The target is a DUF302 domain-containing protein from Hyellaceae; the sequence shown may be one domain of it. The binder is a nanobody, numbered sequentially along its chain.

Target sequence: MNSSLKFFLPILAISLASYGMNLQDNGLVTLASPYSVKETSDRLSAMIDEKSLTLFARIDHSKNAQNADLELNPTELLIFGNPQVGTPLMNCSITTAIDLPQKILVYQDEDRQTQIAYNQPEYLKQRHNIQGCDQVLDKVHTALKGIAEAATK

Starting nanobody: QVQLQESGGGLVQAGGSLRLSCAASGNLSGVVLMGWYRQAPGKEREFVAGIFSDGVTFYADSVKGRFTISRDNAKNTVYLQMNSLKPEDTAVYYCAVDISSDDSSGLLKKYWGQGTQVTVSS

Backbone model:
Amino acid sequence: MNSSLKFFLPILAISLASYGMNLQDNGLVTLASPYSVKETSDRLSAMIDEKSLTLFARIDHSKNAQNADLELNPTELLIFGNPQVGTPLMNCSITTAIDLPQKILVYQDEDRQTQIAYNQPEYLKQRHNIQGCDQVLDKVHTALKGIAEAATK
Amino acid sequence: QVQLQESGGGLVQAGGSLRLSCAASGNLSGVVLMGWYRQAPGKEREFVAGIFSDGVTFYADSVKGRFTISRDNAKNTVYLQMNSLKPEDTAVYYCAVDISSDDSSGLLKKYWGQGTQVTVSS
Repeated sequence: MNSSLKFFLPILAISLASYGMNLQDNGLVTLASPYSVKETSDRLSAMIDEKSLTLFARIDHSKNAQNADLELNPTELLIFGNPQVGTPLMNCSITTAIDLPQKILVYQDEDRQTQIAYNQPEYLKQRHNIQGCDQVLDKVHTALKGIAEAATK
Repeated sequence: QVQLQESGGGLVQAGGSLRLSCAASGNLSGVVLMGWYRQAPGKEREFVAGIFSDGVTFYADSVKGRFTISRDNAKNTVYLQMNSLKPEDTAVYYCAVDISSDDSSGLLKKYWGQGTQVTVSS
């Protein structure tokens, strides 16, 4: 085996392995959408309203980047919630508030495929050591899954 | 800019059926969703059924299997077929449409009909 190839491979492998391990468990659920980022965000916004949730903000990161003369693939963040669900979670662990209200990210990936992503409720539970709120976490799980699936059909 | 006109409400015995219609007119470019809501006396308005512009439908749990939403694109009309009606279905039923917005907020613009009364007697 060529020794110069082994020099190159170990350096890259160390960097790639560290990067790859951080990406294997990032606490996100992802789901592909057959619609554009704007259409997917519009459909999610409609579903959030239909579920009697409040849409607090719709942030267009790619428009903000364009206004700063920077490039970013289409990327939008929907921030929404309901204090009937969020307050019990925060009472179980107040640090959960840093991850609330709930958010759904809509973005175009490197293959120009529209994706959505949101925080796994189990990620929130583990991160904040939430105990005694499994029924609320199940409601959050069901709502996020239902909104995402309905908007991407 | 968008006008919605509901029809088909009325009085019906429990177990009966009604079909609601909602005719939409005006600038209908950018429709995301058309749907039905209802409001019983003393209660908050609640979602009943919706249909996306591409025909995908969804329903509130309380009406699944009994109600069917459909659309006639040529007439810009959405329908709600209500079967196996119960006294709990008594409400004013509202048609609504969500329109995609180009303004800086990105928020949808929602238009409402005036409502049609459905009364289900036991």

Every structure and binding outcome described here is computed, not measured, so whether any of these designs really binds is unknown.

## Trial 1: Ser101 and Asp102

What happens when two neighbours in the nanobody's third binding loop (CDR3) change together, Ser101→Arg and Asp102→Thr? The pair is expected to reduce affinity, so the starting design remains the reference, the best design so far. In that reference, the backbone of Ser101 hydrogen-bonds to the target's Lys38, and Asp102 sits at the edge of the same lysine. Arg101 keeps only a glancing contact with Lys38, and Thr102 has no lasting contact with the target. A likely reason is charge: the swaps add a positive side chain and remove a negative one beside a positive lysine. The two effects cannot be separated.

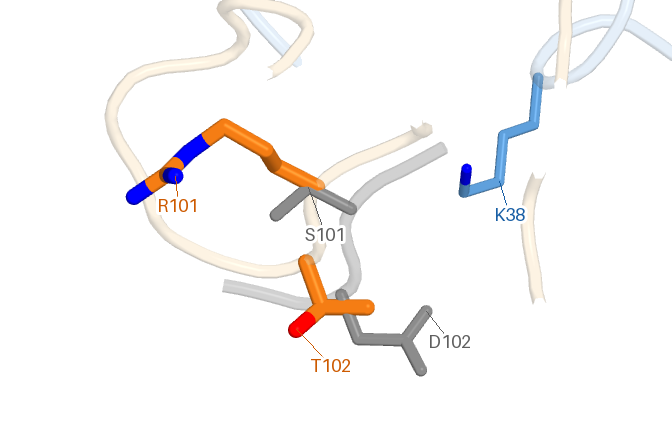
Ser101→Arg and Asp102→Thr near the target's Lys38, with the old side chains in gray, the new ones in orange and the target in blue. Each close-up shows one of several predicted models, with close polar atoms joined by dashes; the description keeps to bonds found in a majority of the models.

## Trial 2: Val32, Thr57 and Phe58

Could more polar side chains serve the first two binding loops better? This trial makes Val32→Asn in CDR1, with Thr57→Glu and Phe58→Tyr in CDR2. Predicted affinity falls, and the reference is unchanged. Val32 had packed against the target's Asp42 and Arg43; Asn32 instead hydrogen-bonds to target Arg58. Glu57 finds no stable partner, although Thr57 had at least brushed target Lys153. Phe58 had rested on target Met47 and Glu50, whereas Tyr58 lies against Arg43 and Ala46. The whole nanobody settles differently on the target, so these contacts cannot show which swap does the harm.

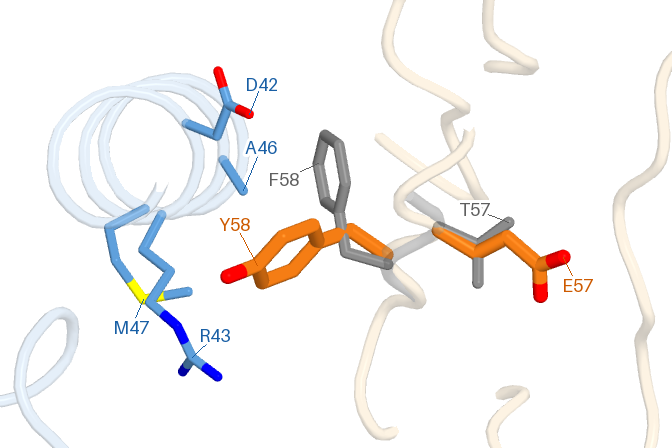
Phe58→Tyr and Thr57→Glu near the target's Asp42, Arg43, Ala46 and Met47, with the old binder laid onto the new pose.

## Trial 3: Asp98 and Leu107

Two CDR3 positions change next: Asp98→Phe, which trades a charge for an aromatic ring, and Leu107→Met, which trades one greasy side chain for another. Does the interface gain? Yes, the pair is expected to enhance affinity, and it becomes the new reference. Asp98 had sat close to the target's Glu50, negative beside negative; Phe98 packs on target Ala46 and Asp49 instead. Met107 keeps the contact with target Leu55 and adds Ala57. Elsewhere, nanobody Asp102 now forms a salt bridge with target Lys38, while Leu33 and Tyr37 lose contacts with Glu50. Relief from the like-charge clash probably helps, though the trial does not isolate either swap.

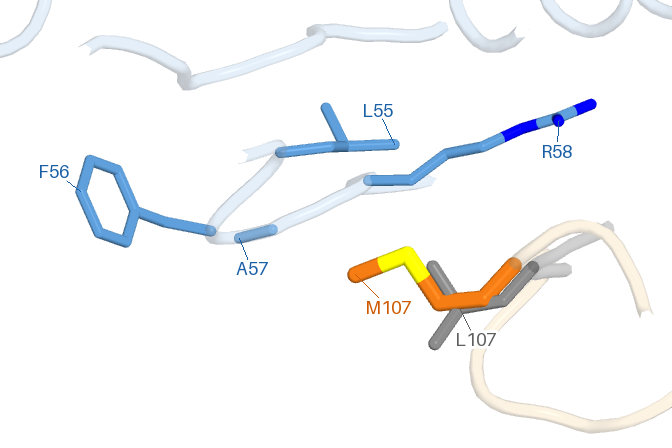
Leu107→Met near the target's Leu55, Phe56, Ala57 and Arg58.

## Trial 4: Phe52, Phe58 and Ser100

What if both CDR2 aromatics become aliphatic, Phe52→Met and Phe58→Leu, while CDR3 takes Ser100→Arg? Affinity is expected to drop heavily, and the reference stands. There, Phe52 packs on the target's Arg43 and Met47, Phe58 also leans on Met47, and Ser100 hydrogen-bonds to Lys38 and Asp42. For the variant, the model offers no trustworthy placement, so there are no new contacts to compare. One plausible problem is Arg100, whose positive charge would arrive beside the equally positive Lys38. With three swaps made at once, the blame stays shared.

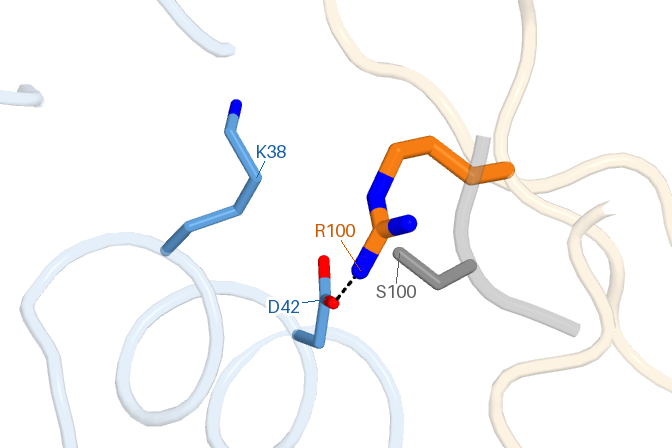
Ser100→Arg near the target's Lys38 and Asp42.

## Trial 5: Ser100 and Leu108

Suppose Ser100 keeps its hydroxyl but grows slightly, Ser100→Thr, while Leu108→Phe puts a ring elsewhere in CDR3. Is that gentler? Not by the prediction: the pair is expected to reduce affinity greatly, and nothing carries forward. In the reference, Ser100 hydrogen-bonds to the target's Lys38 and Asp42, and Leu108 packs among Asp42, Ser45 and Ala46. The variant has no dependable modelled position, leaving its contacts unknown. Both new side chains are bulkier than the old ones, so crowding is a reasonable suspicion, but not one that the model can confirm.

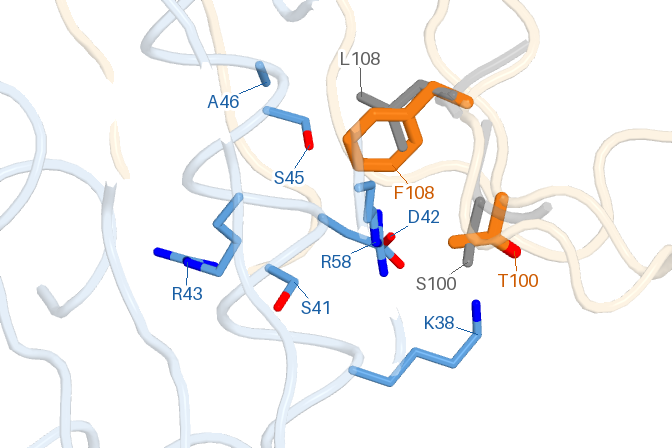
Leu108→Phe and Ser100→Thr near the target's Lys38, Ser41, Asp42, Arg43, Ser45, Ala46 and Arg58, with the variant laid onto the earlier design's pose.

## Trial 6: Asp54 and Gly106

Can greasy surface replace a charge and a bare glycine? Here CDR2 takes Asp54→Leu and CDR3 takes Gly106→Trp. A large loss of affinity is predicted, so the reference holds. Asp54 hydrogen-bonds to the target's Tyr35 and pairs its negative charge with Arg43, while the backbone of Gly106 hydrogen-bonds to target Arg58. No reliable placement emerges for the new side chains. Leucine can offer neither the charge nor the hydrogen bond of Asp54, which may explain part of the loss; the share due to Trp106 remains open.

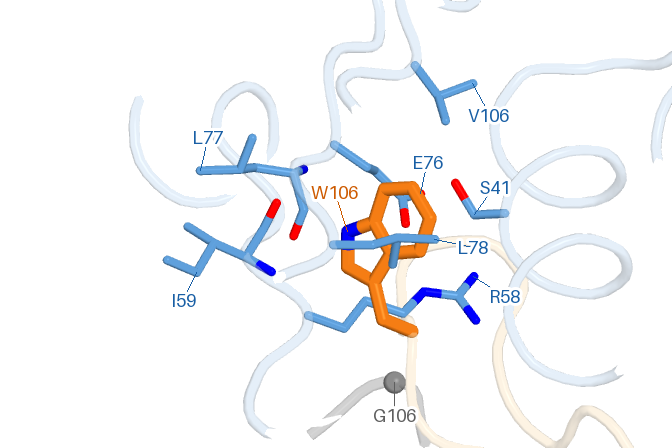
Gly106→Trp near the target's Ser41, Arg58, Ile59, Glu76, Leu77, Leu78 and Val106, with the variant laid onto the earlier design's pose.

## Trial 7: Asp54, Phe98 and Gly106

Would amides do the same jobs? This trial combines Asp54→Gln in CDR2 with Phe98→Asn and Gly106→Gln in CDR3. The trio is expected to reduce affinity, and the reference does not move. Gln54 remains engaged, touching the target's Tyr35 and hydrogen-bonding to Glu39 and Arg43, but it has no charge with which to hold Arg43 in a salt bridge. Asn98 makes only marginal contact with Asp49, where Phe98 had packed on both Ala46 and Asp49. Gln106 loses the backbone bond to Arg58. Nanobody Asp103 and Ser104 pick up target Lys63 and Arg58, while Tyr37 and Asp102 let go of Asp49 and Lys38. The lost charge pairing at position 54 may contribute to the decline.

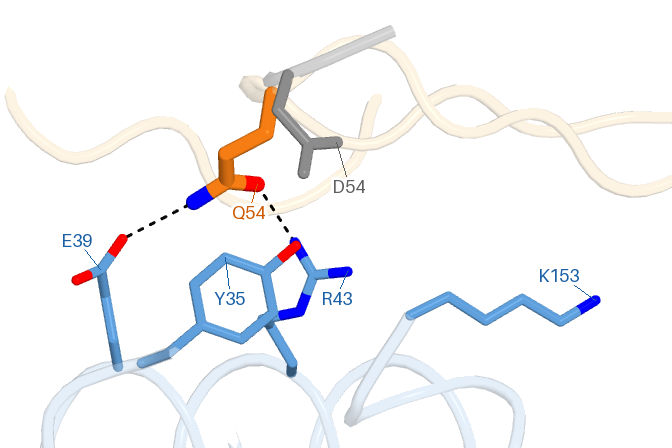
Asp54→Gln near the target's Tyr35, Glu39, Arg43 and Lys153.

## Trial 8: Leu33 and Gly106

How does the interface take two new charges, Leu33→Arg in CDR1 and Gly106→Asp in CDR3? Badly, according to the prediction: affinity is expected to be far lower, and the reference is retained. Leu33 packs on the target's Ala46, and the backbone of Gly106 bonds to Arg58. The variant cannot be placed with any assurance. A long, charged arginine is a poor match for the small, greasy surface of Ala46, which may be one reason. Asp106 would put a negative charge near positive Arg58, yet that does not rescue the pair.

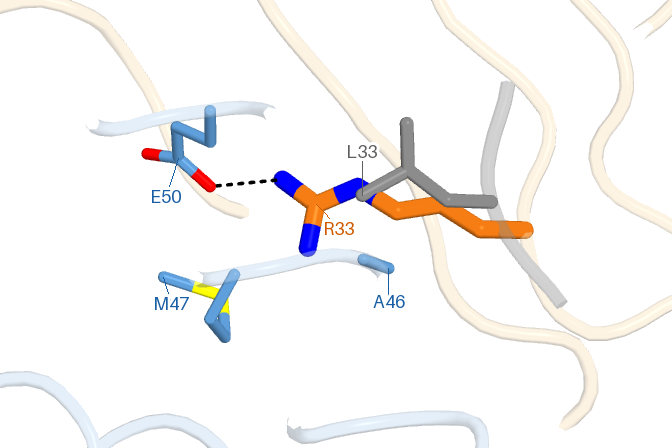
Leu33→Arg near the target's Ala46, Met47 and Glu50.

## Trial 9: Val32 and Gly106

Are the smallest changes safe? Val32→Thr in CDR1 barely alters the side chain's size, and Gly106→Ala in CDR3 adds a single methyl group. Even so, the pair is expected to reduce affinity greatly, and the reference stays put. Thr32 still packs on the target's Asp42 and Arg43, just as Val32 did. Ala106, however, only grazes Arg58, without the backbone bond that Gly106 made. The nearby loop regroups: nanobody Asp103 pairs with target Lys63, Ser104 bonds to Arg58 and Asp60, and Asp102 gives up Lys38. This reshuffling may cost affinity, but the contacts do not account for so large a loss.

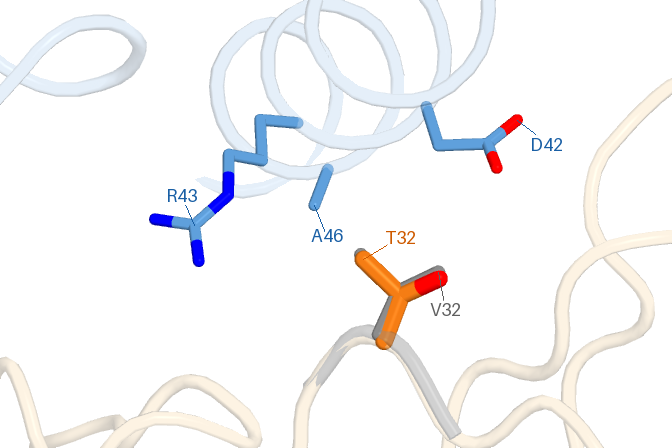
Val32→Thr near the target's Asp42, Arg43 and Ala46.

## Trial 10: Phe58, Ser104 and Ser105

What do three swaps do when two of them sit at the fringe of the interface? CDR2 takes Phe58→Leu, and CDR3 takes Ser104→Pro and Ser105→Asp. Together they are expected to enhance affinity, and all three join the reference. The contacts scarcely change. Leu58 packs on the target's Met47 as Phe58 did, position 104 still has no lasting contact, and position 105 still only skims Arg58. Asp105 does bring a negative charge near that positive arginine, which could help, but the contacts leave most of the gain unexplained.

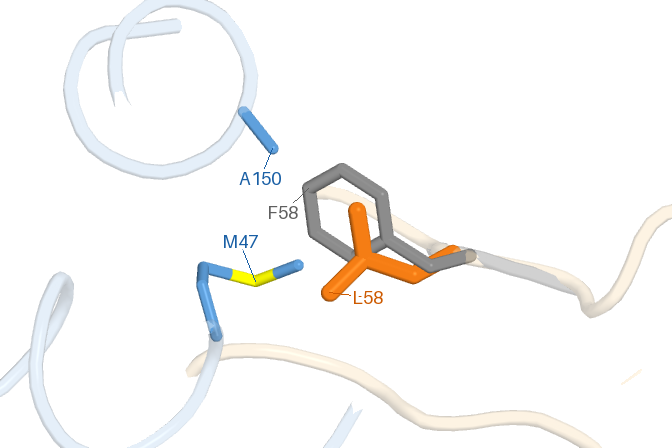
Phe58→Leu near the target's Met47 and Ala150.

## Trial 11: Asp54, Ser101 and Asp105

Can close relatives stand in for the reference's side chains? The trial sets Asp54→His in CDR2 against Ser101→Gln and Asp105→Glu in CDR3. A steep fall in affinity is predicted, and the reference remains. His54 touches the target's Tyr35 and hydrogen-bonds to Glu39, but the salt bridge with Arg43 is gone. Gln101 keeps its backbone bond to Lys38, and Glu105 skims Arg58 much as Asp105 did. Nanobody Met107 also loses its contact with Ala57. The missing negative charge opposite Arg43 is the likeliest culprit, although the swaps were not tested apart.

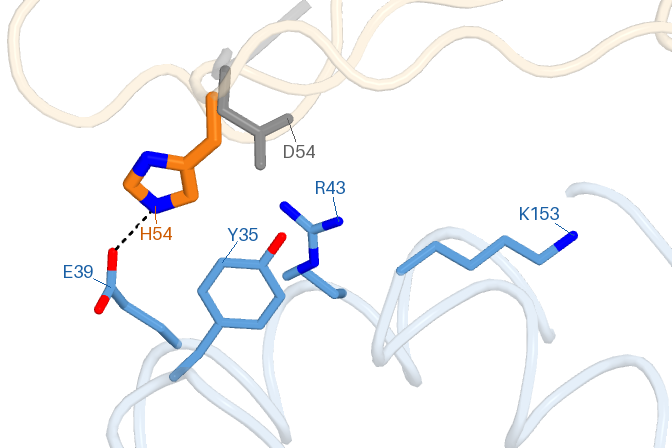
Asp54→His near the target's Tyr35, Glu39, Arg43 and Lys153.

## Trial 12: Asp105 and Leu108

Does CDR3 tolerate a greasy side chain at one position and a rigid one at another, Asp105→Leu with Leu108→Pro? The pair is expected to reduce affinity by a wide margin, so neither swap is kept. Leu105 no longer reaches the target's Arg58. Pro108 packs on Leu55, abandoning Asp42, Ser45 and Ala46. Some contacts appear, including one between nanobody Phe98 and target Ser45, but the backbone bonds from Ser101 to Lys38 and from Gly106 to Arg58 vanish, as does Tyr37's bond to Asp49. Proline restricts the backbone, and that may have pulled the loop out of its earlier arrangement.

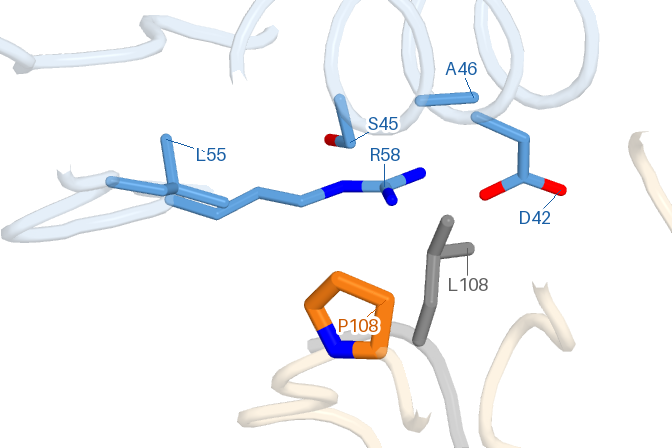
Leu108→Pro near the target's Asp42, Ser45, Ala46, Leu55 and Arg58.

## Trial 13: Asp54, Ser100 and Leu108

What if polar and greasy trade places? Asp54→Ser in CDR2 joins Ser100→Ile and Leu108→Ser in CDR3. Predicted affinity falls sharply, and the reference is untouched. There, Asp54 engages the target's Tyr35 and Arg43, Ser100 hydrogen-bonds to Asp42, and Leu108 packs on Asp42, Ser45 and Ala46. The variant's placement is too uncertain to read. Each swap gives up chemistry that its predecessor was using, be it charge, hydrogen bonding or greasy bulk, which fits the loss without ranking the three.

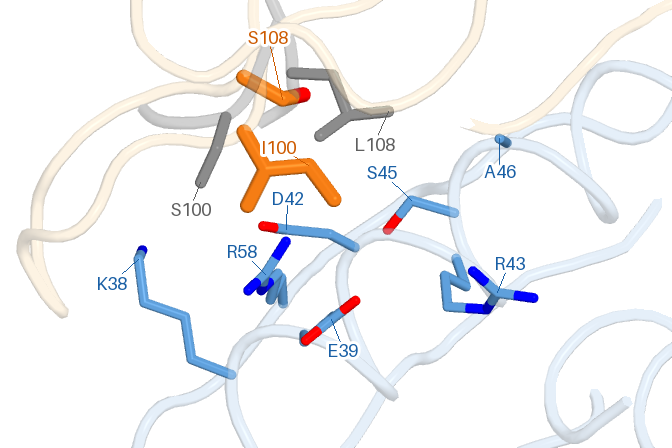
Leu108→Ser and Ser100→Ile near the target's Lys38, Glu39, Asp42, Arg43, Ser45, Ala46 and Arg58, with the variant laid onto the earlier design's pose.

## Trial 14: Leu58

One swap stands alone here: Leu58→Thr, in CDR2. Is it better to stay greasy or turn polar? Turning polar is expected to enhance affinity, and Thr58 enters the reference. Leu58 had packed on the target's Met47; Thr58 gives that up and hydrogen-bonds to Glu50. A polar side chain plausibly suits the charged glutamate better than leucine does. Because nothing else changed, the predicted gain belongs to this swap.

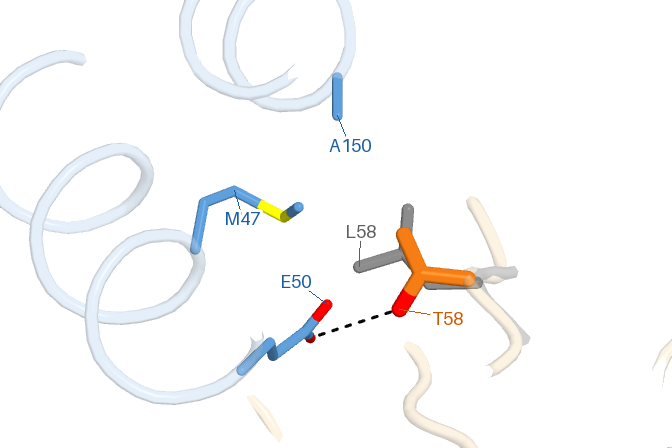
Leu58→Thr near the target's Met47, Glu50 and Ala150.

## Trial 15: Leu108 and Lys110

How much depends on a side chain's shape, and how much on its charge? Leu108→Ile changes the first and Lys110→Met removes the second, both in CDR3. The combination is expected to reduce affinity severely, leaving the reference as it was. Leu108 packs on the target's Asp42, Ser45 and Ala46, while Lys110 forms a salt bridge with Asp49. No credible placement is available for the variant. Methionine cannot pair with a negative aspartate, a probable part of the loss, but the contribution of Ile108 is unresolved.

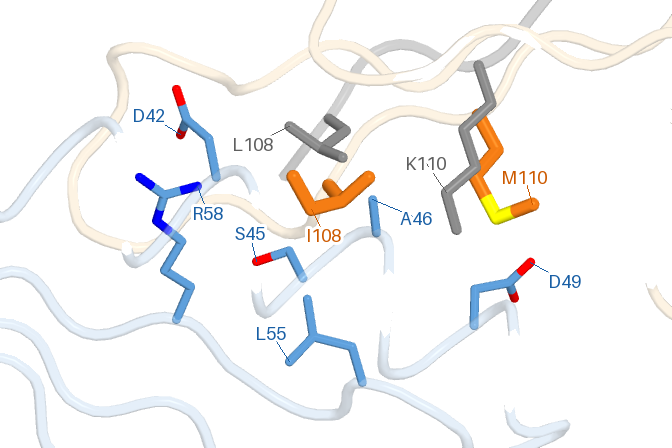
Leu108→Ile and Lys110→Met near the target's Asp42, Ser45, Ala46, Asp49, Leu55 and Arg58.

## Trial 16: Gly50, Phe52 and Ser100

Can CDR2 carry more bulk and charge, with Gly50→Lys and Phe52→Trp, while CDR3 takes Ser100→Ile? Affinity is expected to suffer badly, and the reference survives. Gly50 only skirts the target's Glu50, Phe52 packs on Arg43 and Met47, and Ser100 hydrogen-bonds to Asp42. The variant again lacks a placement worth interpreting. Lys50 might have attracted Glu50, but any such benefit does not save the trio. Ile100 has no side-chain group to replace the serine's hydrogen bond, which may be part of the cost.

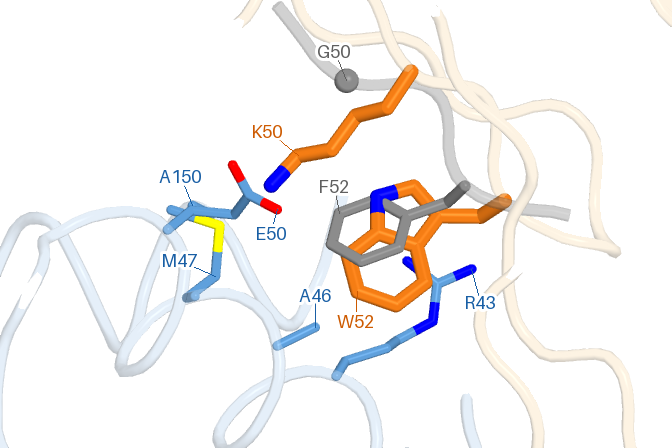
Phe52→Trp and Gly50→Lys near the target's Arg43, Ala46, Met47, Glu50 and Ala150.

## The design that remains

The reference set in trial 14 is the best overall, with a predicted affinity far better than the starting design's. It carries Phe58→Thr, Asp98→Phe, Ser104→Pro, Ser105→Asp and Leu107→Met.

Final nanobody: QVQLQESGGGLVQAGGSLRLSCAASGNLSGVVLMGWYRQAPGKEREFVAGIFSDGVTTYADSVKGRFTISRDNAKNTVYLQMNSLKPEDTAVYYCAVFISSDDPDGMLKKYWGQGTQVTVSS

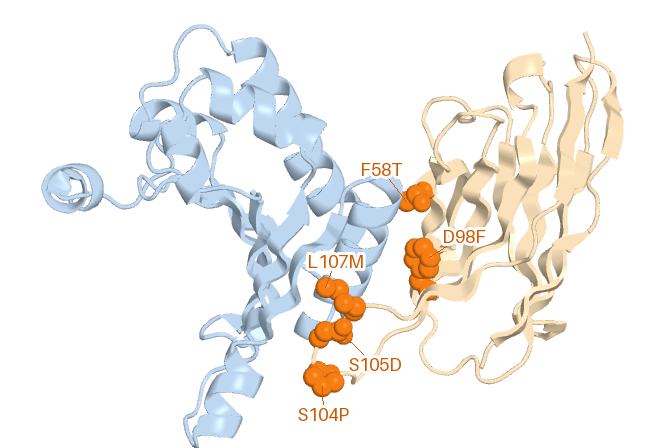
The whole final complex, with the target in pale blue, the binder in pale orange and the side chains that differ from the start as orange spheres.

## What this target wants from a binder

The predictions favor matching a surface where charged residues surround small greasy patches. At position 54, they favor aspartate, which pairs with the target's Arg43 and bonds to Tyr35; Leu, Gln, His and Ser all appear in losing combinations. Lys110 answers Asp49, and Asp102 answers Lys38.

Between these charges, Leu33 and Leu108 pack around Ala46, and Phe52 covers Met47 and Arg43. Every replacement tried at these three positions lost, though always in company. Phe98 and Met107 arrived together in a winning pair, so they share its credit. The clearest lesson is Thr58, which beat leucine on its own by bonding to Glu50.

Ser100 and Gly106 are best left alone: larger side chains there never accompanied a gain. The main things to avoid are negative charge near Glu50, positive charge near Lys38, and changes that disturb the CDR3 backbone, whose bonds to Lys38 and Arg58 recur in the favored designs. Pro104 and Asp105 came with a predicted gain, but their contacts do not show why.